# A nanobody against a gp18 domain protein, swap by swap

The target is a cyanophage baseplate Pam3 plug gp18 domain-containing protein from Acetobacteraceae, possibly just one domain of it.

Target sequence: MIQIPLIPTPSQTMNVVLNQQSYRLDLYQRSTGLYLNLWRNSAMIVSGALCQNKNPIIHASYLGIGGDLLFIDTLGNDDPRYDGLGSRFILVFIAAGEKQ

The binder is a 123-residue nanobody, starting from: QVQLVESGGGLVQAGGSLRLSCAASGSISSINVMGWYRQAPGKERELVAAITSSGSSNYADSVKGRFTISRDNAKNTVYLQMNSLKPEDTAVYYCNFLNIAFRGGPVALDRYWGKGTPVTVSS

Predicted complex (target, then binder):
Amino acid sequence: MIQIPLIPTPSQTMNVVLNQQSYRLDLYQRSTGLYLNLWRNSAMIVSGALCQNKNPIIHASYLGIGGDLLFIDTLGNDDPRYDGLGSRFILVFIAAGEKQ
Amino acid sequence: QVQLVESGGGLVQAGGSLRLSCAASGSISSINVMGWYRQAPGKERELVAAITSSGSSNYADSVKGRFTISRDNAKNTVYLQMNSLKPEDTAVYYCNFLNIAFRGGPVALDRYWGKGTPVTVSS
Repeated sequence: MIQIPLIPTPSQTMNVVLNQQSYRLDLYQRSTGLYLNLWRNSAMIVSGALCQNKNPIIHASYLGIGGDLLFIDTLGNDDPRYDGLGSRFILVFIAAGEKQ
Repeated sequence: QVQLVESGGGLVQAGGSLRLSCAASGSISSINVMGWYRQAPGKERELVAAITSSGSSNYADSVKGRFTISRDNAKNTVYLQMNSLKPEDTAVYYCNFLNIAFRGGPVALDRYWGKGTPVTVSS
């Protein structure tokens, strides 16, 4: 399990290495919640997923990633918002078959 | 299971400083959050400051600019430097440890509390 570093800003894009492969991750805040895109090369493999506390983002959308992403509210049970990213709300990747 | 050992605290005059320490031991995951909460008599326990294992910190508005949280990951120890103390800061300060672990099911969030250390700020 790894933590993906985030900045508390309404919109951000970053390259991340998940399970030894590179992806592009977009996060953007709307009035209805925080949303995530994930790209593999030129292909958008996750499009506009609503980020929810402790709810896996990818599910079965793309099995090639070999794991899943989820947000954790470290202070309560709220869904993530931009102003708490990286401190209150952390994003983690959990590899498939990972044990603690 | 995680054990917490708190130190610091005591009586100090307004405008003074104190430094709190809390050392964690036991089954510590690589992703965790350490911090301090406080509870004054007749009030609910409130967040003071928290710091992730990656070094990102969060502060209550009432302490921003006066308190600084830091940690030593090699010792699994969190520190709270409290400067420019006010009588309103009088409370019992509790170390908090959030262990974030994955054991092949849902992510496990195990939260541990220290016994608390009293801080009294006299005018």

The site combines the target's N-terminus, hydrophobic strand residues such as Leu70, Ile72 and Ile94, loops around Thr74 and Ser87, and the C-terminal end. Both chains are numbered sequentially, without an antibody numbering scheme.

Every structure and binding effect here is a computational prediction, not a measurement. Each design is compared with the parent sequence, meaning the best design so far.

## 1. N58I

Binder Asn58, in CDR2, only grazes target Leu75, Ser87 and Arg88. Computationally, the binder carrying N58I binds more favorably than the parent sequence. Ile58 packs against all three, so its bulkier, nonpolar side chain probably fills space that asparagine leaves open. The swap is kept.

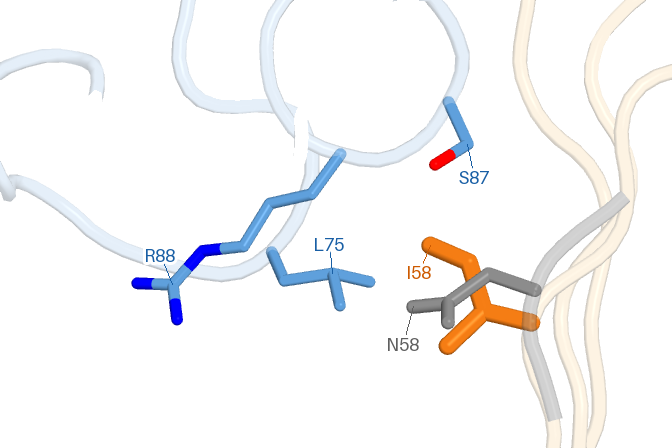
N58I beside target Leu75, Ser87 and Arg88, with the old side chain gray, the new one orange and target residues blue. The close-ups each come from a single predicted structure, whose polar contacts are dashed; the description keeps to bonds found in a majority of the models.

## 2. S56R

Binder Ser56, in CDR2, hydrogen-bonds to the backbone of target Gly86 and rests against Ser87. S56R is a probable improvement. Arg56 trades that bond for one to the target's Leu6 backbone while lying against Gly86 and Ser87. Its length likely helps by bridging two target loops. The swap is carried forward.

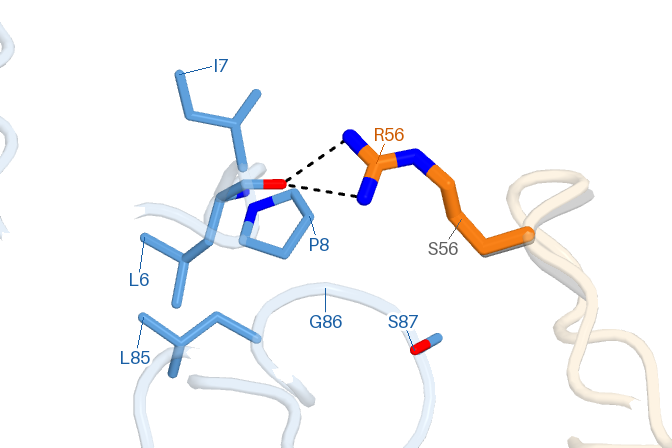
S56R near target Leu6, Gly86 and Ser87.

## 3. I58Q+A101V

Binder Ile58 contacts target Leu75, Ser87 and Arg88, while CDR3's Ala101 brushes target Met1. Following I58Q+A101V, the binder is predicted to bind about as tightly as the parent sequence, which stays. Gln58 loses Leu75 but holds the other two, and Val101 makes no steady contact. Covering target Ser87 and Arg88 may therefore matter more than being hydrophobic, though the paired swap clouds this.

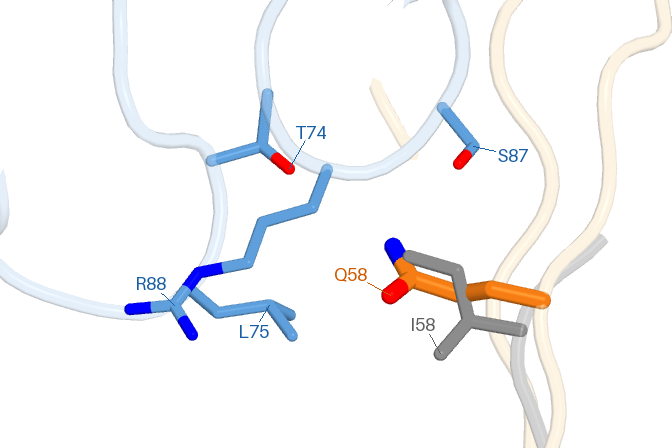
I58Q near target Leu75, Ser87 and Arg88.

## 4. V107M

Binder Val107, in CDR3, sits against target Leu70. The expected effect of V107M on affinity is detrimental, and it is dropped. Met107 leaves Leu70 for target Met1, Ile72 and Ile94. Meanwhile binder Phe102 gains contact with target Lys99 and loses its backbone hydrogen bond to Gln100. The longer side chain seems to reseat the loop less comfortably, despite touching more residues.

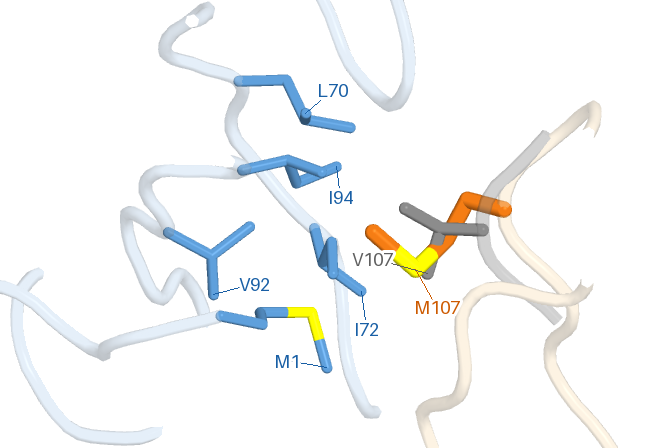
V107M among target Met1, Leu70, Ile72 and Ile94.

## 5. I31Y

Binder Ile31, in CDR1, nestles against target Met1, Ile2 and Gln3. The binder carrying I31Y badly underperforms the parent sequence in predicted binding and is discarded. No reliable pose emerges, so its contacts are unknown. Plausibly, a large, rigid ring cannot fit where isoleucine meets the target's N-terminus.

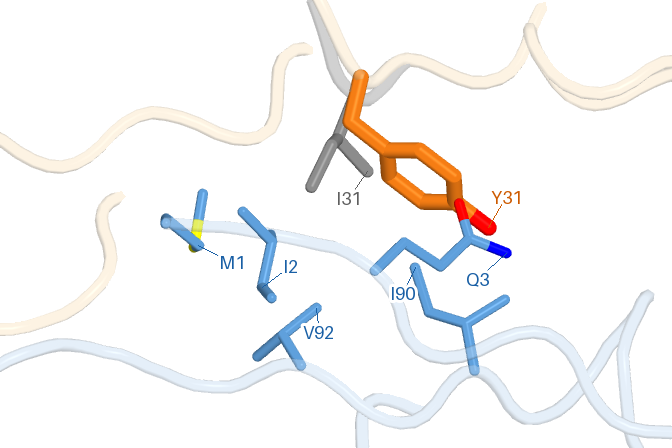
I31Y laid onto the parent's pose, near target Met1, Ile2 and Gln3.

## 6. R103Y

Binder Arg103, in CDR3, makes only glancing contact with target Gln100. Computationally, the R103Y binder is comparable to the parent sequence, which stays. Tyr103 does settle against Gln100, but a chain's last residue is often mobile and may offer little grip.

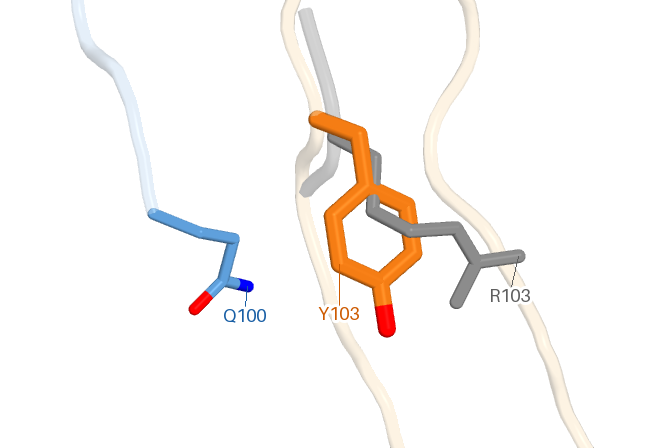
R103Y beside target Gln100.

## 7. F102Y

Binder Phe102, in CDR3, lies against target Ile94 and Glu98 and shares a backbone hydrogen bond with Gln100. F102Y is a probable wash and is not kept. Tyr102 preserves all these contacts, and its added hydroxyl apparently finds no useful partner.

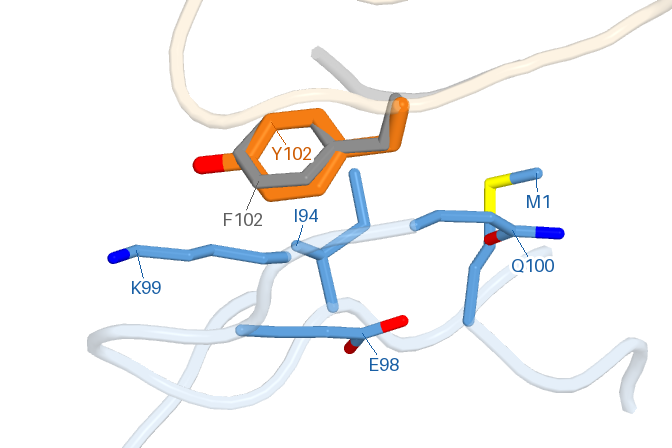
F102Y near target Ile94, Glu98 and Gln100.

## 8. T52N+F102L

Binder Thr52, in CDR2, leans on target Ser87, and binder Phe102 meets target Ile94, Glu98 and Gln100. With T52N+F102L, the binder is predicted to bind more tightly, and both swaps join the parent sequence.

Asn52 hydrogen-bonds to the backbone of target Gly86 and Ser87, a natural job for an amide, which both donates and accepts. Leu102 retains target Ile94 and Glu98 and adds Met1, but loses the Gln100 bond. Either swap could supply the gain, since neither is tested alone.

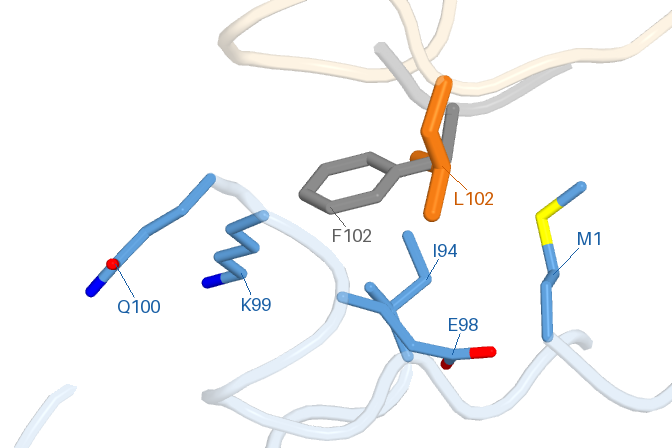
F102L near target Met1, Ile94 and Glu98.

## 9. I31F+L109Q

Binder Ile31 contacts the target's first three residues, and CDR3's Leu109 covers target Ile72. The expected effect of I31F+L109Q on affinity is strongly detrimental, so both are dropped. The model finds no dependable pose. A ring at 31 echoes design 5, but putting a polar glutamine against a hydrophobic target residue could also hurt.

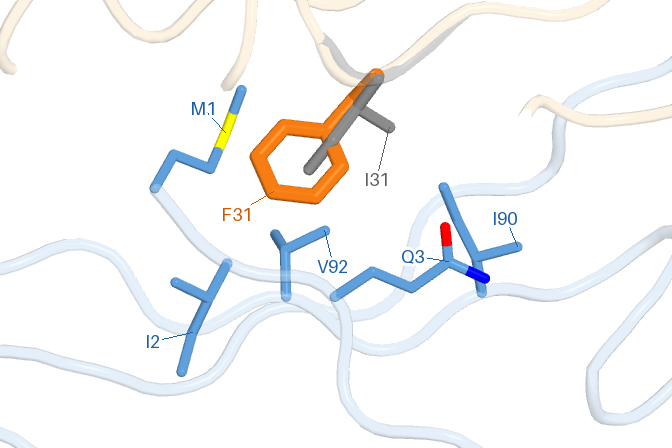
I31F laid onto the parent's pose, near target Met1, Ile2 and Gln3.

## 10. A50L

Binder Ala50, in CDR2, lightly touches target Leu75. The A50L binder falls far short of the parent sequence in predicted binding and is set aside. Its placement on the target is uncertain. Leucine may crowd target Leu75 or neighboring binder residues: a light contact need not mean spare room.

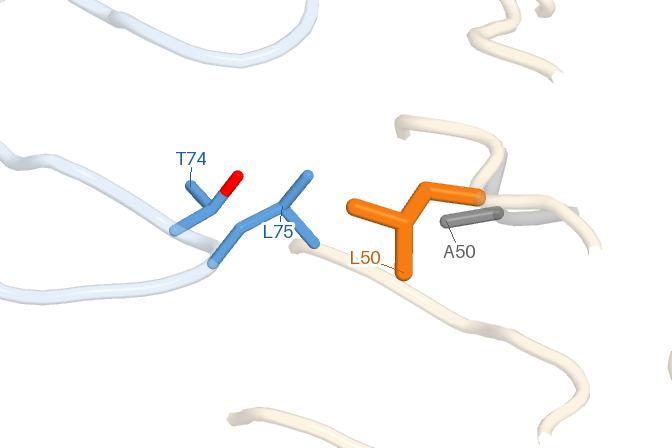
A50L laid onto the parent's pose, near target Thr74 and Leu75.

## 11. N52H+L102F

Binder Asn52 bonds to the backbone of target Gly86 and Ser87, while binder Leu102 touches target Met1, Ile94 and Glu98. Computationally, N52H+L102F binds far less favorably than the parent sequence and is discarded.

His52 keeps the Ser87 bond, loses the Gly86 bond and presses against target Thr74, Ser87 and Ile90. Phe102 exchanges target Met1 for Lys99. Elsewhere, binder Ile31 loses target Ile2 and Gln3, and binder Arg56 loses Ser87. Since earlier parents accommodate Phe102, histidine's bulk is the likelier cause, though it is not isolated.

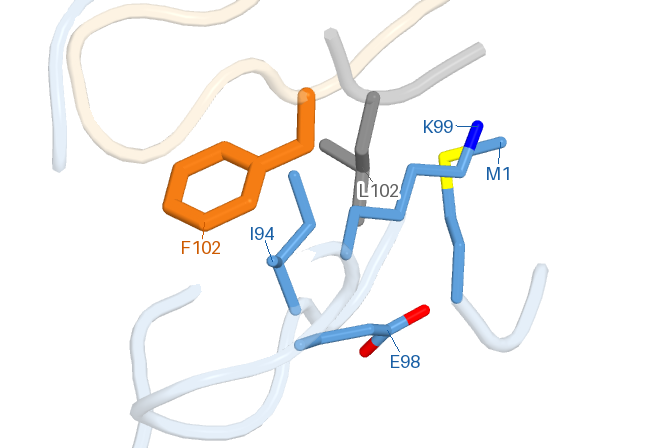
L102F near target Met1, Ile94, Glu98 and Lys99.

## 12. G105S

Binder Gly105, in CDR3, shares a backbone hydrogen bond with target Lys99. G105S is a probable wash, leaving the parent sequence unchanged. Ser105 has no stable contact, but binder Pro106 now meets target Leu70 and Ile94, perhaps offsetting the lost bond.

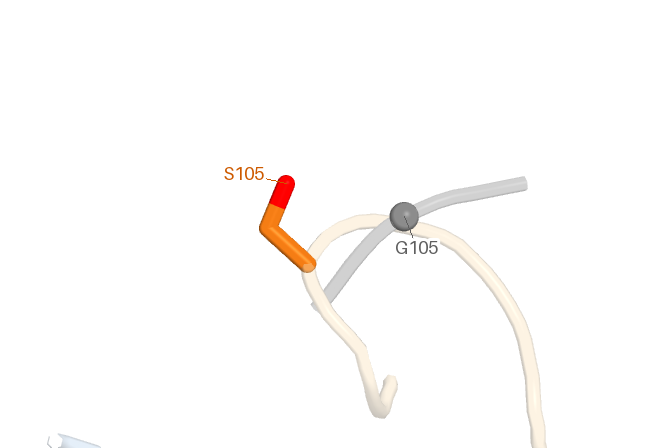
G105S with the old binder laid onto the new pose, and no target residue close enough to draw.

## 13. S57A

Binder Ser57, in CDR2, skims target Ser87. Following S57A, predicted binding is about as tight as before, and the swap is not kept. Ala57 is just as peripheral, suggesting that the hydroxyl contributes little.

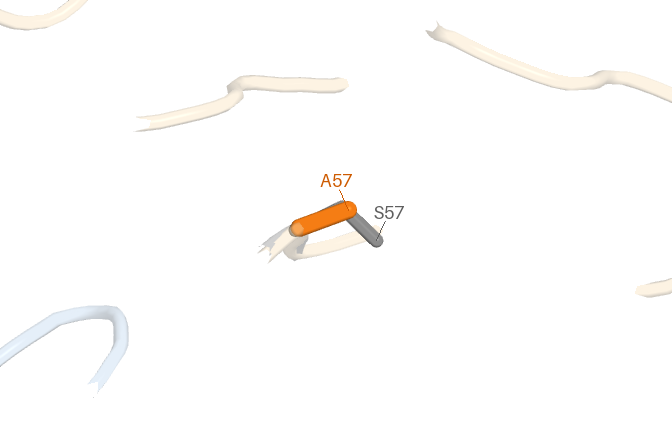
S57A, with no target residue close enough to draw.

## 14. V33Y

Binder Val33, in CDR1, rests on target Thr74. The expected effect of V33Y on affinity is severely detrimental, and it is dropped. Tyr33 keeps Thr74, adds target Ile90 and bonds to the Ser87 backbone. However, binder Asn52 loses its own bond to that backbone, binder Arg56 loses target Gly86, and binder Ile31 loses target Ile2. The ring probably gains its contacts by dislodging its neighbors.

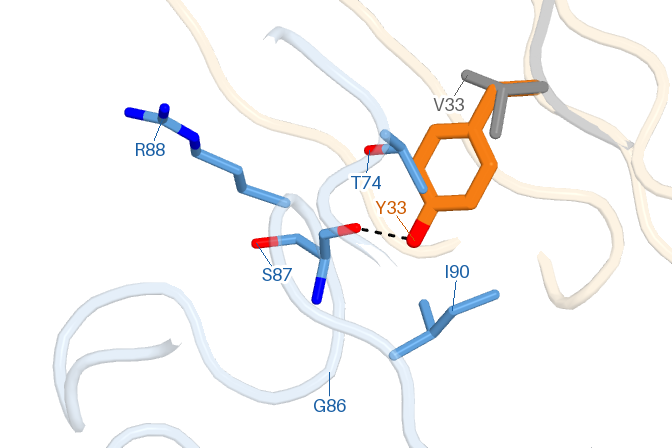
V33Y near target Thr74, Ser87 and Ile90.

## 15. G104S

Binder Gly104, in CDR3, scarcely reaches target Lys99. The G104S binder roughly matches the parent sequence in predicted binding and is not kept. Ser104 grazes target Gln100, while binder Ile100 gains target Met1 and binder Pro106 gains target Leu70. The contacts do not explain why these additions bring no benefit.

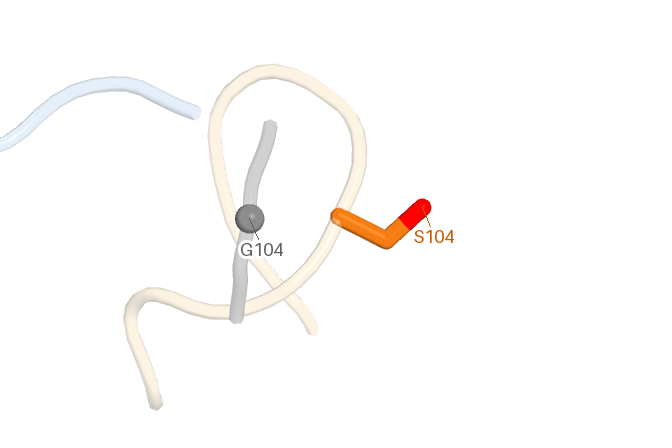
G104S with the old binder laid onto the new pose, and no target residue close enough to draw.

## 16. S54H+I58M

In CDR2, binder Ser54 now only brushes target Gln3 and Gly86, while binder Ile58 covers target Leu75, Ser87 and Arg88. Computationally, S54H+I58M binds comparably to the parent sequence, which stays. His54 lies against target Gln3 and Pro5, and Met58 keeps isoleucine's three partners. Both positions seem tolerant, although opposing effects could cancel.

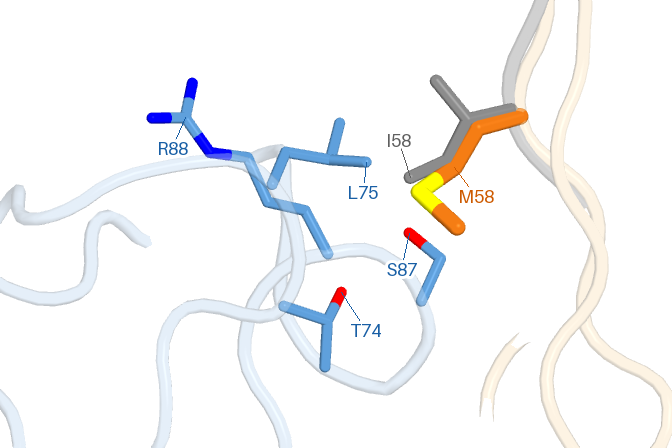
I58M near target Leu75, Ser87 and Arg88.

## 17. S53G

Binder Ser53, in CDR2, has a faint contact with target Gln3. S53G is a probable wash and is not kept. Gly53 makes no lasting contact, binder Asn52 loses its bond to target Ser87, and binder Ile100 gains target Met1. These small shifts may balance out.

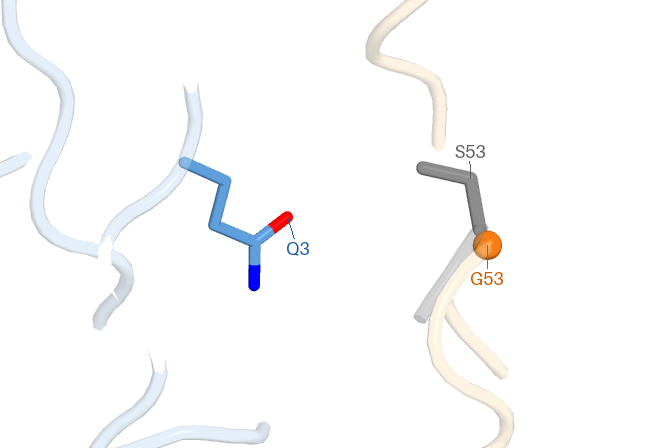
S53G near target Gln3.

## What this target wants

The best design overall is design 8, carrying T52N+S56R+I58I's parent swap N58I and F102L, that is, T52N+S56R+N58I+F102L. It is predicted to bind far better than the start, with a confidently modelled interface.

Final sequence: QVQLVESGGGLVQAGGSLRLSCAASGSISSINVMGWYRQAPGKERELVAAINSSGRSIYADSVKGRFTISRDNAKNTVYLQMNSLKPEDTAVYYCNFLNIALRGGPVALDRYWGKGTPVTVSS

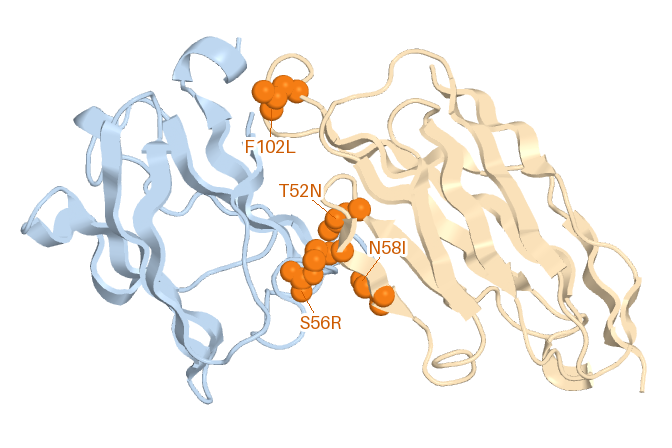
The final complex, with the target pale blue, the binder pale orange and side chains that differ from the start as orange spheres.

The predictions favor CDR2 side chains that reach the target's loop backbone: Asn52 for Gly86 and Ser87, and the long Arg56 for Leu6. Binder position 58 should cover target Ser87 and Arg88, as isoleucine does, with methionine and glutamine apparently tolerated.

Elsewhere they favor aliphatic packing. Binder Ile31 fits the target's N-terminus, binder Val33 and Leu98 meet target Thr74, and framework Leu47 meets target Leu75. Binder Ile100, Leu102, Val107 and Leu109 cover the patch formed by target Met1, Leu70, Ile72 and Ile94, and binder Arg111 bonds to the target's Thr74 backbone. Several of these positions are never varied, so their preferences remain open.

The predictions disfavor extra bulk in the binder's close-fitting positions: rings at 31, 33 and probably 52, leucine at 50, and methionine at 107. The swaps tried at 53, 54, 57, 101 and 103 to 105 change little. Above all, they favor new contacts that leave the neighboring ones in place.